The surface this nanobody covers, on an ATPase from a Bacteroidales bacterium, spans strands, loops and a helical edge, mixing acidic side chains with aromatic and aliphatic patches.

Target sequence: MRNFKKTFNINAEPSDIYSALTNPYTIELWSGYPAIMPSKAGEEFNMWDGDICGKIIDLVPDKKVVQEWYFGDRELESLVTITITGNGGITAVTVEHTNIPVEDYTNIAEGWNEYYMGAIKRFYNPNF

Starting nanobody: EVQLVESGGGLVQPGGSLRLSCAASGRTDGINWMGWYRQAPGKGRELVAGINIGRGSTGYADSVKGRFTISRDNAKNTLYLQMNSLRPEDTAVYYCAFIESGIFRPREERKGYWGQGTLVTVSS

Co-folded model of the target and the binder:
Amino acid sequence: MRNFKKTFNINAEPSDIYSALTNPYTIELWSGYPAIMPSKAGEEFNMWDGDICGKIIDLVPDKKVVQEWYFGDRELESLVTITITGNGGITAVTVEHTNIPVEDYTNIAEGWNEYYMGAIKRFYNPNF
Amino acid sequence: EVQLVESGGGLVQPGGSLRLSCAASGRTDGINWMGWYRQAPGKGRELVAGINIGRGSTGYADSVKGRFTISRDNAKNTLYLQMNSLRPEDTAVYYCAFIESGIFRPREERKGYWGQGTLVTVSS
């Protein structure tokens, strides 16, 4: 198992970042895929036609999203904590993702950089 | 190769119920995701409900939560959508899809199988 932790600096307000993580319409715009993303802890989500799925653990509006991501038989809980810290137009978004299976790590880390947070960054700063 | 056939669509009054079926023929060994999608005239296709294979997890769009139930029968290789308390805004062509894992591939390049669709009309 491996852990991933990285801070992304995105030129958007905290509420815009929170919407990109939690609003299915916004998720479809930046990801290119329709999503199931409930607004309540304890409910399950699905993104990228099931490639990324799991359960919502905690939601703090404009500040934090906590999810469990499902891998294999789910004997080991893989937690994602996304913390949003804004100050004057640039928002620091810290991703901490624990217990990623070793065989999935490279794809998951690339996913965070290019297809998740990278995509959100491009969405709010097109044609940069 | 997988072929999908939807059935169960039709005309129903508001408040009524329908059960959609999606029967698969062929090998489904690589399928990670089974989902129901819908498209109303002049609108984009939206995900209604889905099942992640092997984990048994399910999810529902907010617009159908509490009214629709997705299920599967592994022995028959069939996906179902039970639709209760139907509303006029549920009127759409409903598609089932069986989709292989793609790990962030562009959606048009994902290996997946789609049915031809079944029309659901909710009208008084």

Every structure and outcome here comes from computation, not from an experiment. Numbering runs sequentially along each chain, without an antibody scheme.

At the start, the binder's CDR3 loop sets F104 against target W48, I52, G111 and Y115, while its R107 and R110 form salt bridges with target D49 and D51. CDR2 lies against target C53 and Y70. Each candidate edits the parent sequence, meaning the best binder so far, and is compared with it.

Q: How do S to N at position 101 and I to V at position 103 affect complex formation?

A: It is predicted to be strongly disfavoured. In the parent sequence, both CDR3 residues hydrogen-bond to target D51, I103 through its backbone, and I103 also touches target N107. The candidate has no reliable pose, so what becomes of those contacts is unknown.

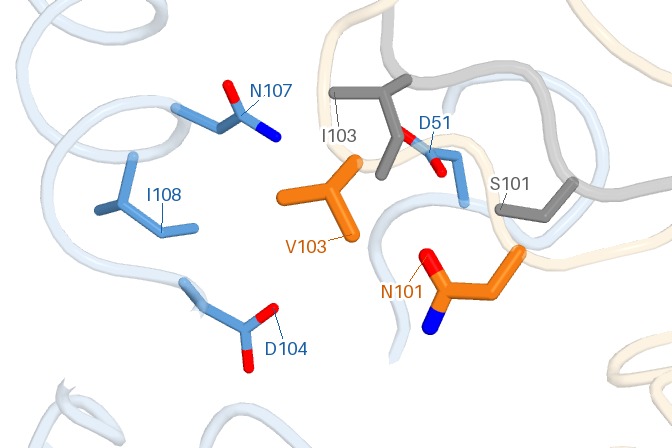
S to N at 101 and I to V at 103 near target D51 and N107, with old side chains gray, new ones orange and target residues blue. The close-ups each come from a single predicted structure, whose polar contacts are dashed; a bond that most other predictions lack is treated as absent in the text.

Q: Do N to A at position 32 and G to D at position 50 undermine the parent sequence?

A: Yes, severely, in the prediction. Binder N32 hydrogen-bonds to the backbone of target G50, which alanine's side chain cannot do. The binder's own G50 grazes target I36, an unpromising neighbour for a charge. Either could matter, but the candidate cannot be placed with confidence.

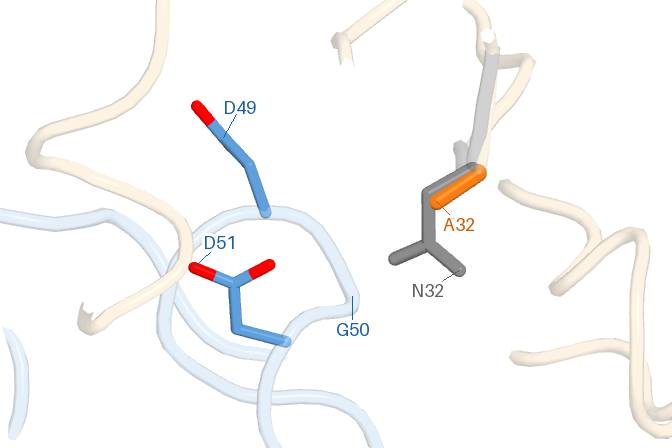
N to A at 32, overlaid on the parent's pose beside target D49, G50 and D51.

Q: What do R to L at position 55 and I to Y at position 99 do to affinity?

A: They lower predicted affinity. Binder R55 lies against target C53 and Y70 and bonds to the latter's backbone, while binder I99 touches target D49. Leucine lacks arginine's hydrogen-bond donors and tyrosine may crowd its site, though the new pose is uncertain.

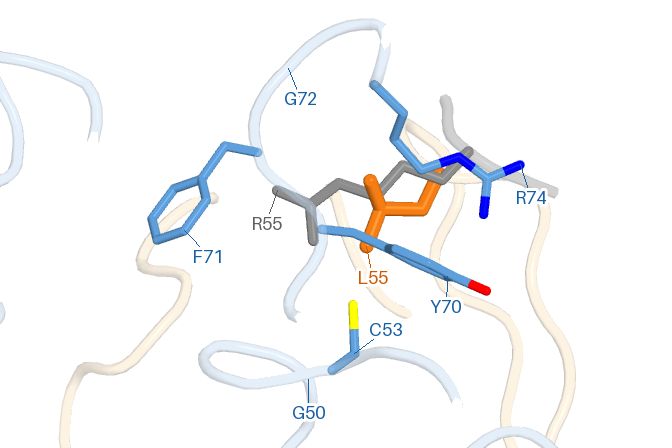
R to L at 55, overlaid on the parent's pose near target C53 and Y70.

Q: What is the forecast for complex formation with S to I at position 101 and G to S at position 102?

A: It is predicted to be heavily disfavoured. Both original residues hydrogen-bond to target D51, G102 through its backbone. Isoleucine replaces a small hydroxyl-bearing side chain with greasy bulk beside that charge, a plausible cost, although no dependable pose emerges.

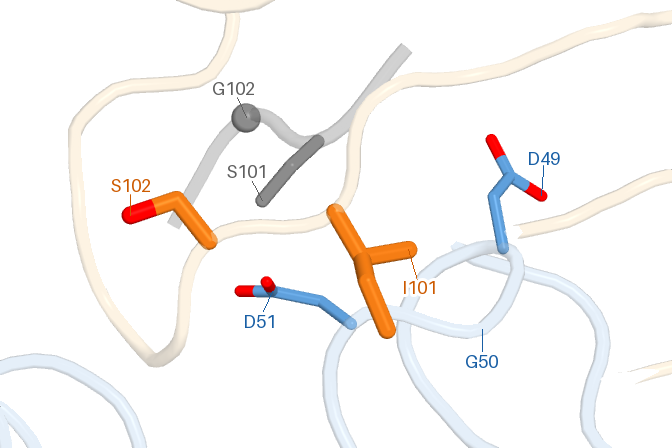
S to I at 101 and G to S at 102 beside target D49, G50 and D51.

Q: Do N to H at position 32 and G to M at position 59 weaken what the parent sequence offers?

A: Yes, the modelled interface suffers. Histidine may not reproduce binder N32's bond to the target G50 backbone. Binder G59 only skims target I36, E44 and N46, and with the pose unresolved, methionine's effect there is unclear.

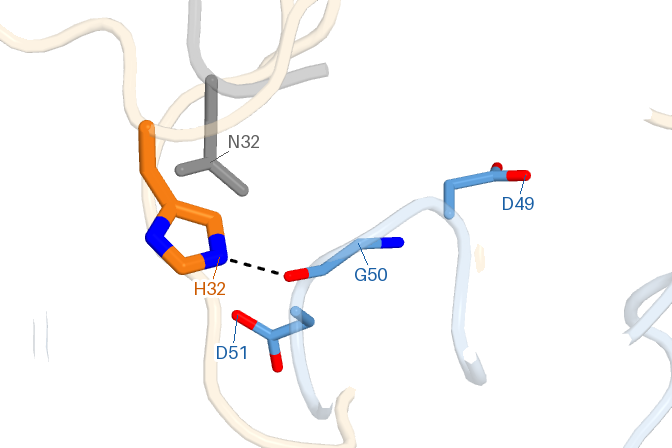
N to H at 32 near target D49, G50 and D51.

Q: How does affinity respond to I to V at position 99 and R to G at position 105?

A: It is expected to fall. Valine shortens a side chain resting on target D49. Binder R105 bonds to target Y33 through its backbone, which glycine retains, but added flexibility may loosen CDR3. The placement is too uncertain to check.

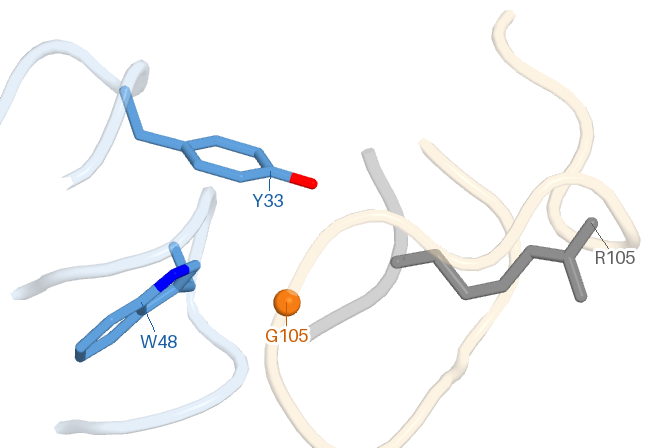
R to G at 105, overlaid on the parent's pose near target Y33 and W48.

Q: How do I to V at position 53 and G to S at position 102 affect complex formation?

A: It is predicted to be favoured, and both edits enter the parent sequence. Binder position 53 has no steady target contact before or after, and S102 keeps the backbone bond to target D51.

The contact changes lie elsewhere. Binder R55 gains a salt bridge with target E68 and contact with D73, giving up C53 and its bond to Y70. Binder W33 picks up target C53, and binder N52 loses its bond to target G50. The loops may be resettling, but neither edit can take sole credit. Since serine is tolerated at 102, its earlier partner, isoleucine at 101, looks more suspect.

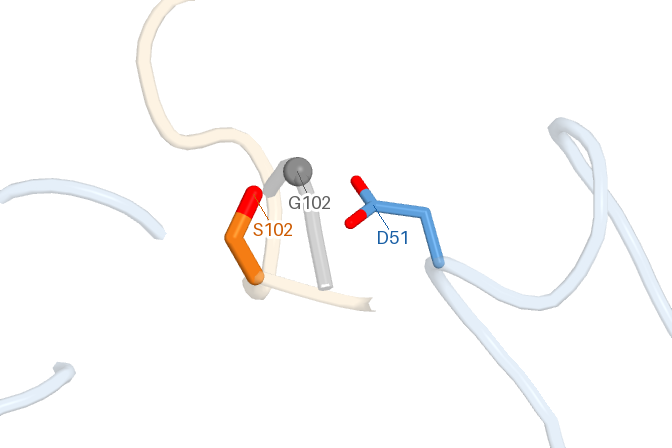
G to S at 102 beside target D51, with the old binder overlaid on the new pose.

Q: Do N to I at position 52 and P to I at position 106 undermine the parent sequence?

A: Yes, by a wide predicted margin. Binder position 52 still touches target C53, and 106 still has no steady contact. However, binder R55 loses target E68 and D73, and binder W33 loses target C53. Removing proline might relax CDR3's shape, but local contacts do not explain the drop.

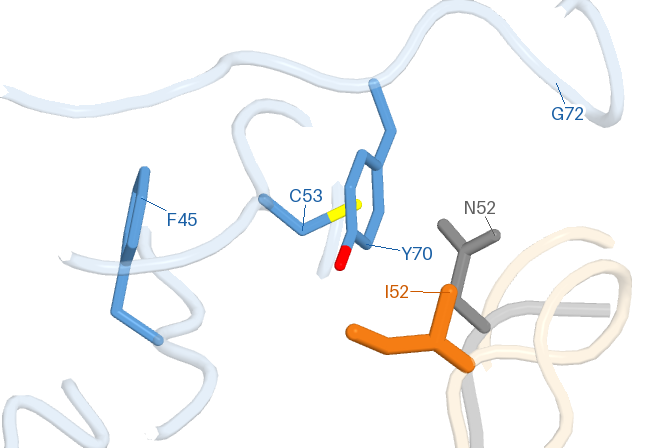
N to I at 52 near target F45, C53 and Y70.

Q: What do S to E at position 101 and F to M at position 104 do to affinity?

A: They sharply lower computed affinity. Methionine keeps much of binder F104's pocket, including target W48, I52 and W69, but loses N107, I108 and Y115 while reaching Y116. A flexible chain probably fills this space less well than a flat ring. Binder E101 also puts a negative charge near target D51, inviting repulsion.

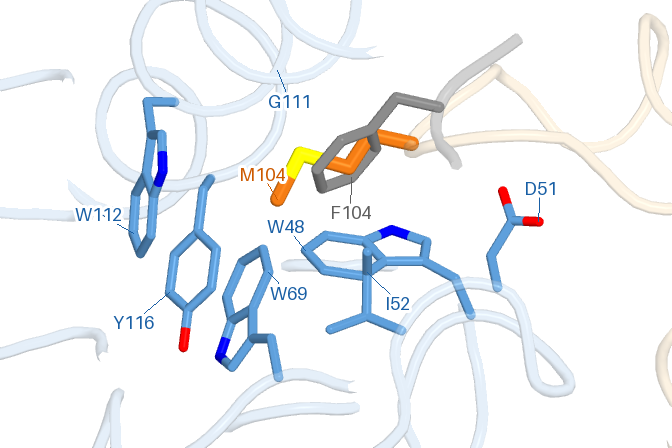
F to M at 104 among target W48, I52, W69 and Y116.

Q: What is the forecast for complex formation with N to L at position 52 and I to L at position 99?

A: It is predicted to be disfavoured. Binder L52 adds target Y70 to its C53 contact, and binder L99 stays on target D49. Losses elsewhere may outweigh the gain, including binder R55's bridge to target E68, though it finds E75 instead, and binder T58's bond to target E44.

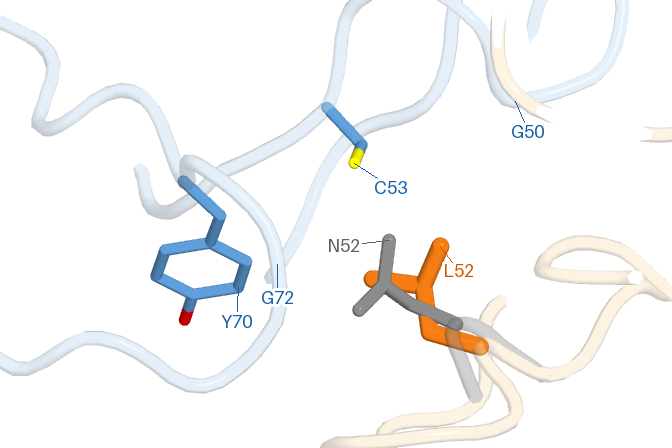
N to L at 52 near target C53 and Y70.

Q: Do R to Y at position 55 and S to N at position 101 erode the parent sequence's strengths?

A: Yes, the prediction is far poorer, with no trustworthy pose. Tyrosine cannot replace binder R55's salt bridge to target E68, and asparagine again enlarges position 101 beside target D51. Their effects cannot be separated.

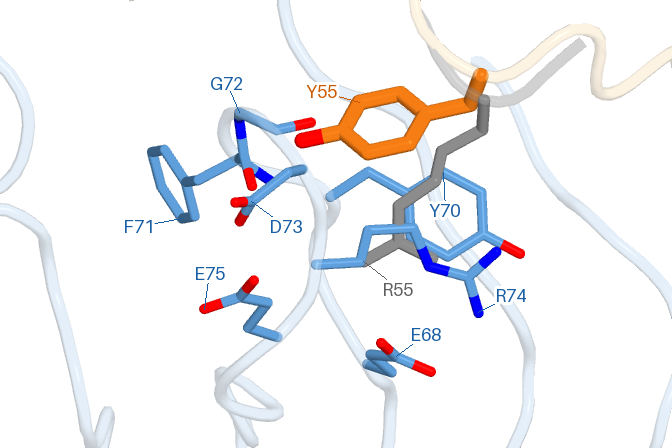
R to Y at 55 near target E68, Y70, D73 and E75.

Q: How does affinity respond to G to E at position 54 and R to P at position 107?

A: Modelled affinity drops. Binder G54 brushes target G72 and D73, whereas glutamate makes no steady contact, perhaps repelled by that acidic loop. Proline touches target G32 and Y33 but gives up arginine's hydrogen bond to Y33 and contact with W48. Binder Y37 also loses its bond to target D49.

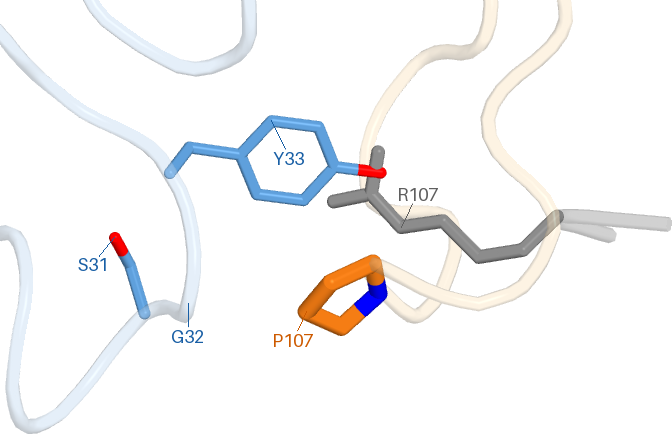
R to P at 107 near target G32 and Y33, with the old binder overlaid on the new pose.

Q: How do N to I at position 52 and G to L at position 59 affect complex formation?

A: It is predicted to be strongly favoured, and both edits are carried forward. Where glycine hardly reaches target I36, leucine nestles against I36, E44, F45 and N46. Binder I52 spans target C53 and Y70.

This added packing apparently outweighs losing the salt bridge to target E68 and binder T58's bond to target E44. Isoleucine at 52 fares badly alongside the edit at 106, as does methionine at 59 alongside the edit at 32, so the combination seems to matter.

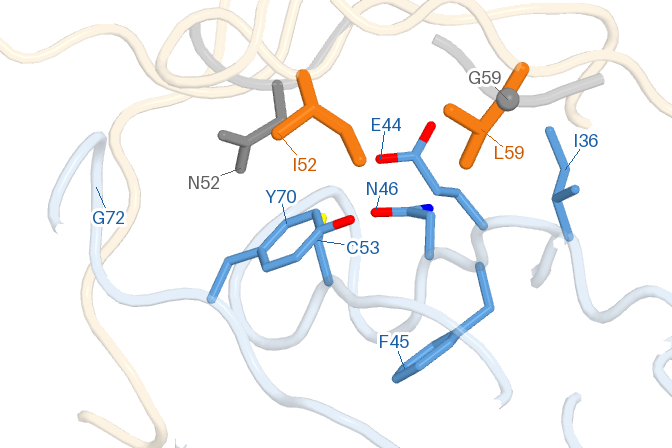
N to I at 52 and G to L at 59 with target I36, E44, F45, N46, C53 and Y70.

Q: Do I to M at position 52 and F to I at position 104 undermine the parent sequence?

A: Yes, predicted binding is far weaker, and the pose is unsettled. Isoleucine probably cannot span the target pocket from W48 to Y115 as phenylalanine does, and methionine may sit less snugly on target C53 and Y70.

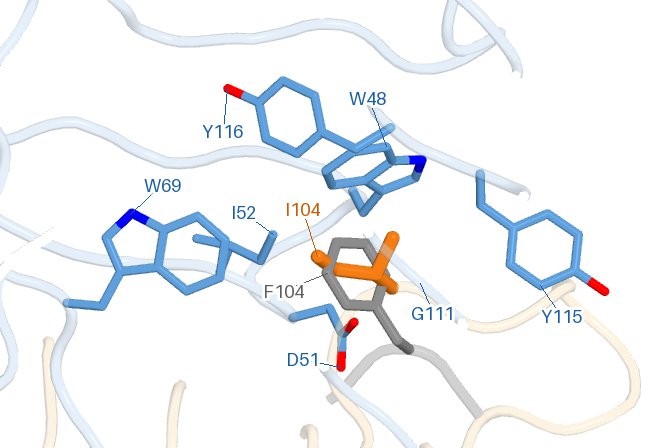
F to I at 104 among target W48, I52, W69 and Y115.

Q: What do G to A at position 54 and I to P at position 99 do to affinity?

A: They reduce expected affinity. Alanine rests on target G72 and D73, and proline keeps the contact with target D49, so the contacts offer no explanation. Both edits restrict the backbone, which may introduce strain.

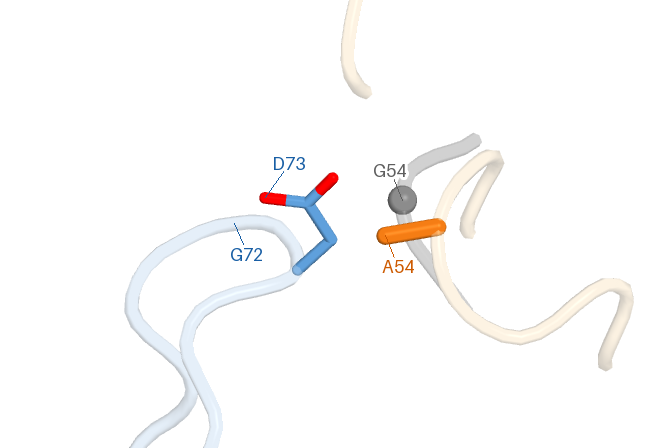
G to A at 54 beside target G72 and D73.

Q: What is the forecast for complex formation with L to E at position 59 and I to V at position 99?

A: It is predicted to be strongly disfavoured, with no convincing placement. Glutamate brings a negative charge to where leucine covers target I36 and the acidic E44, probably a poor match. Valine again trims the side chain beside target D49 and may contribute.

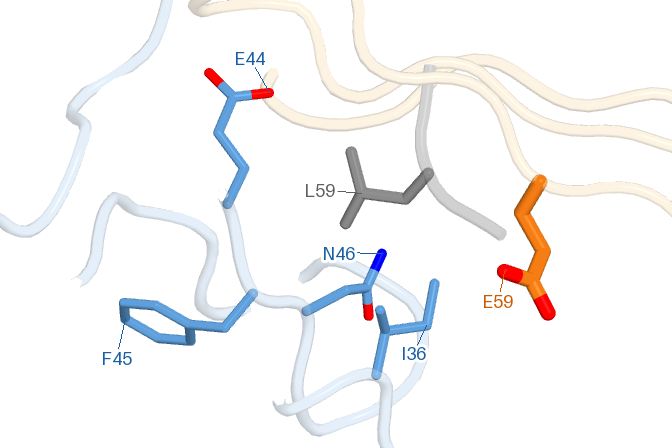
L to E at 59 near target I36, E44, F45 and N46.

The best design overall carries N to I at position 52, I to V at position 53, G to L at position 59 and G to S at position 102. Its interface is confidently modelled, and it is predicted to do far better than the start.

Final sequence: EVQLVESGGGLVQPGGSLRLSCAASGRTDGINWMGWYRQAPGKGRELVAGIIVGRGSTLYADSVKGRFTISRDNAKNTLYLQMNSLRPEDTAVYYCAFIESSIFRPREERKGYWGQGTLVTVSS

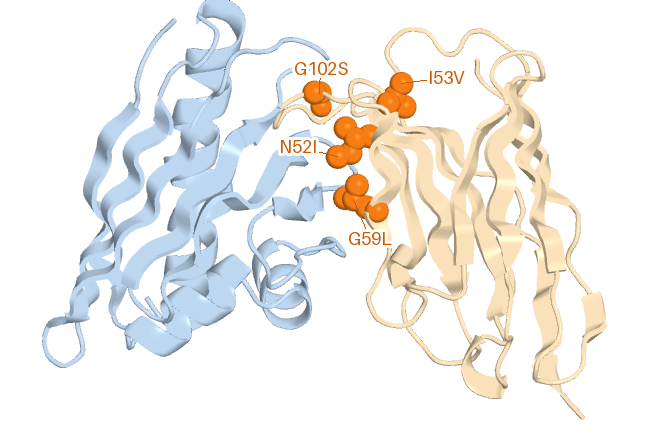
The final complex, with the target pale blue, the binder pale orange and side chains that differ from the start as orange spheres.

For this target, the predictions favour phenylalanine at binder position 104, in the pocket lined by target W48, I52, W69 and Y115. They also favour a hydrophobic CDR2 pair, with isoleucine at 52 on target C53 and Y70 and leucine at 59 on target I36 and E44 to N46. Around these, polar binder residues meet the target's acids: Y37 with D49, S102 and R110 with D51, S57 with E44, and K65 with E43. Binder R55 supplies hydrogen bonds to the target backbone at G72 and R74.

Because the edits come in pairs, the cautions are inferences. The predictions lean against enlarging binder S101, replacing I99, R55 or F104, adding or removing proline in CDR3, and placing negative charges against this already acidic surface.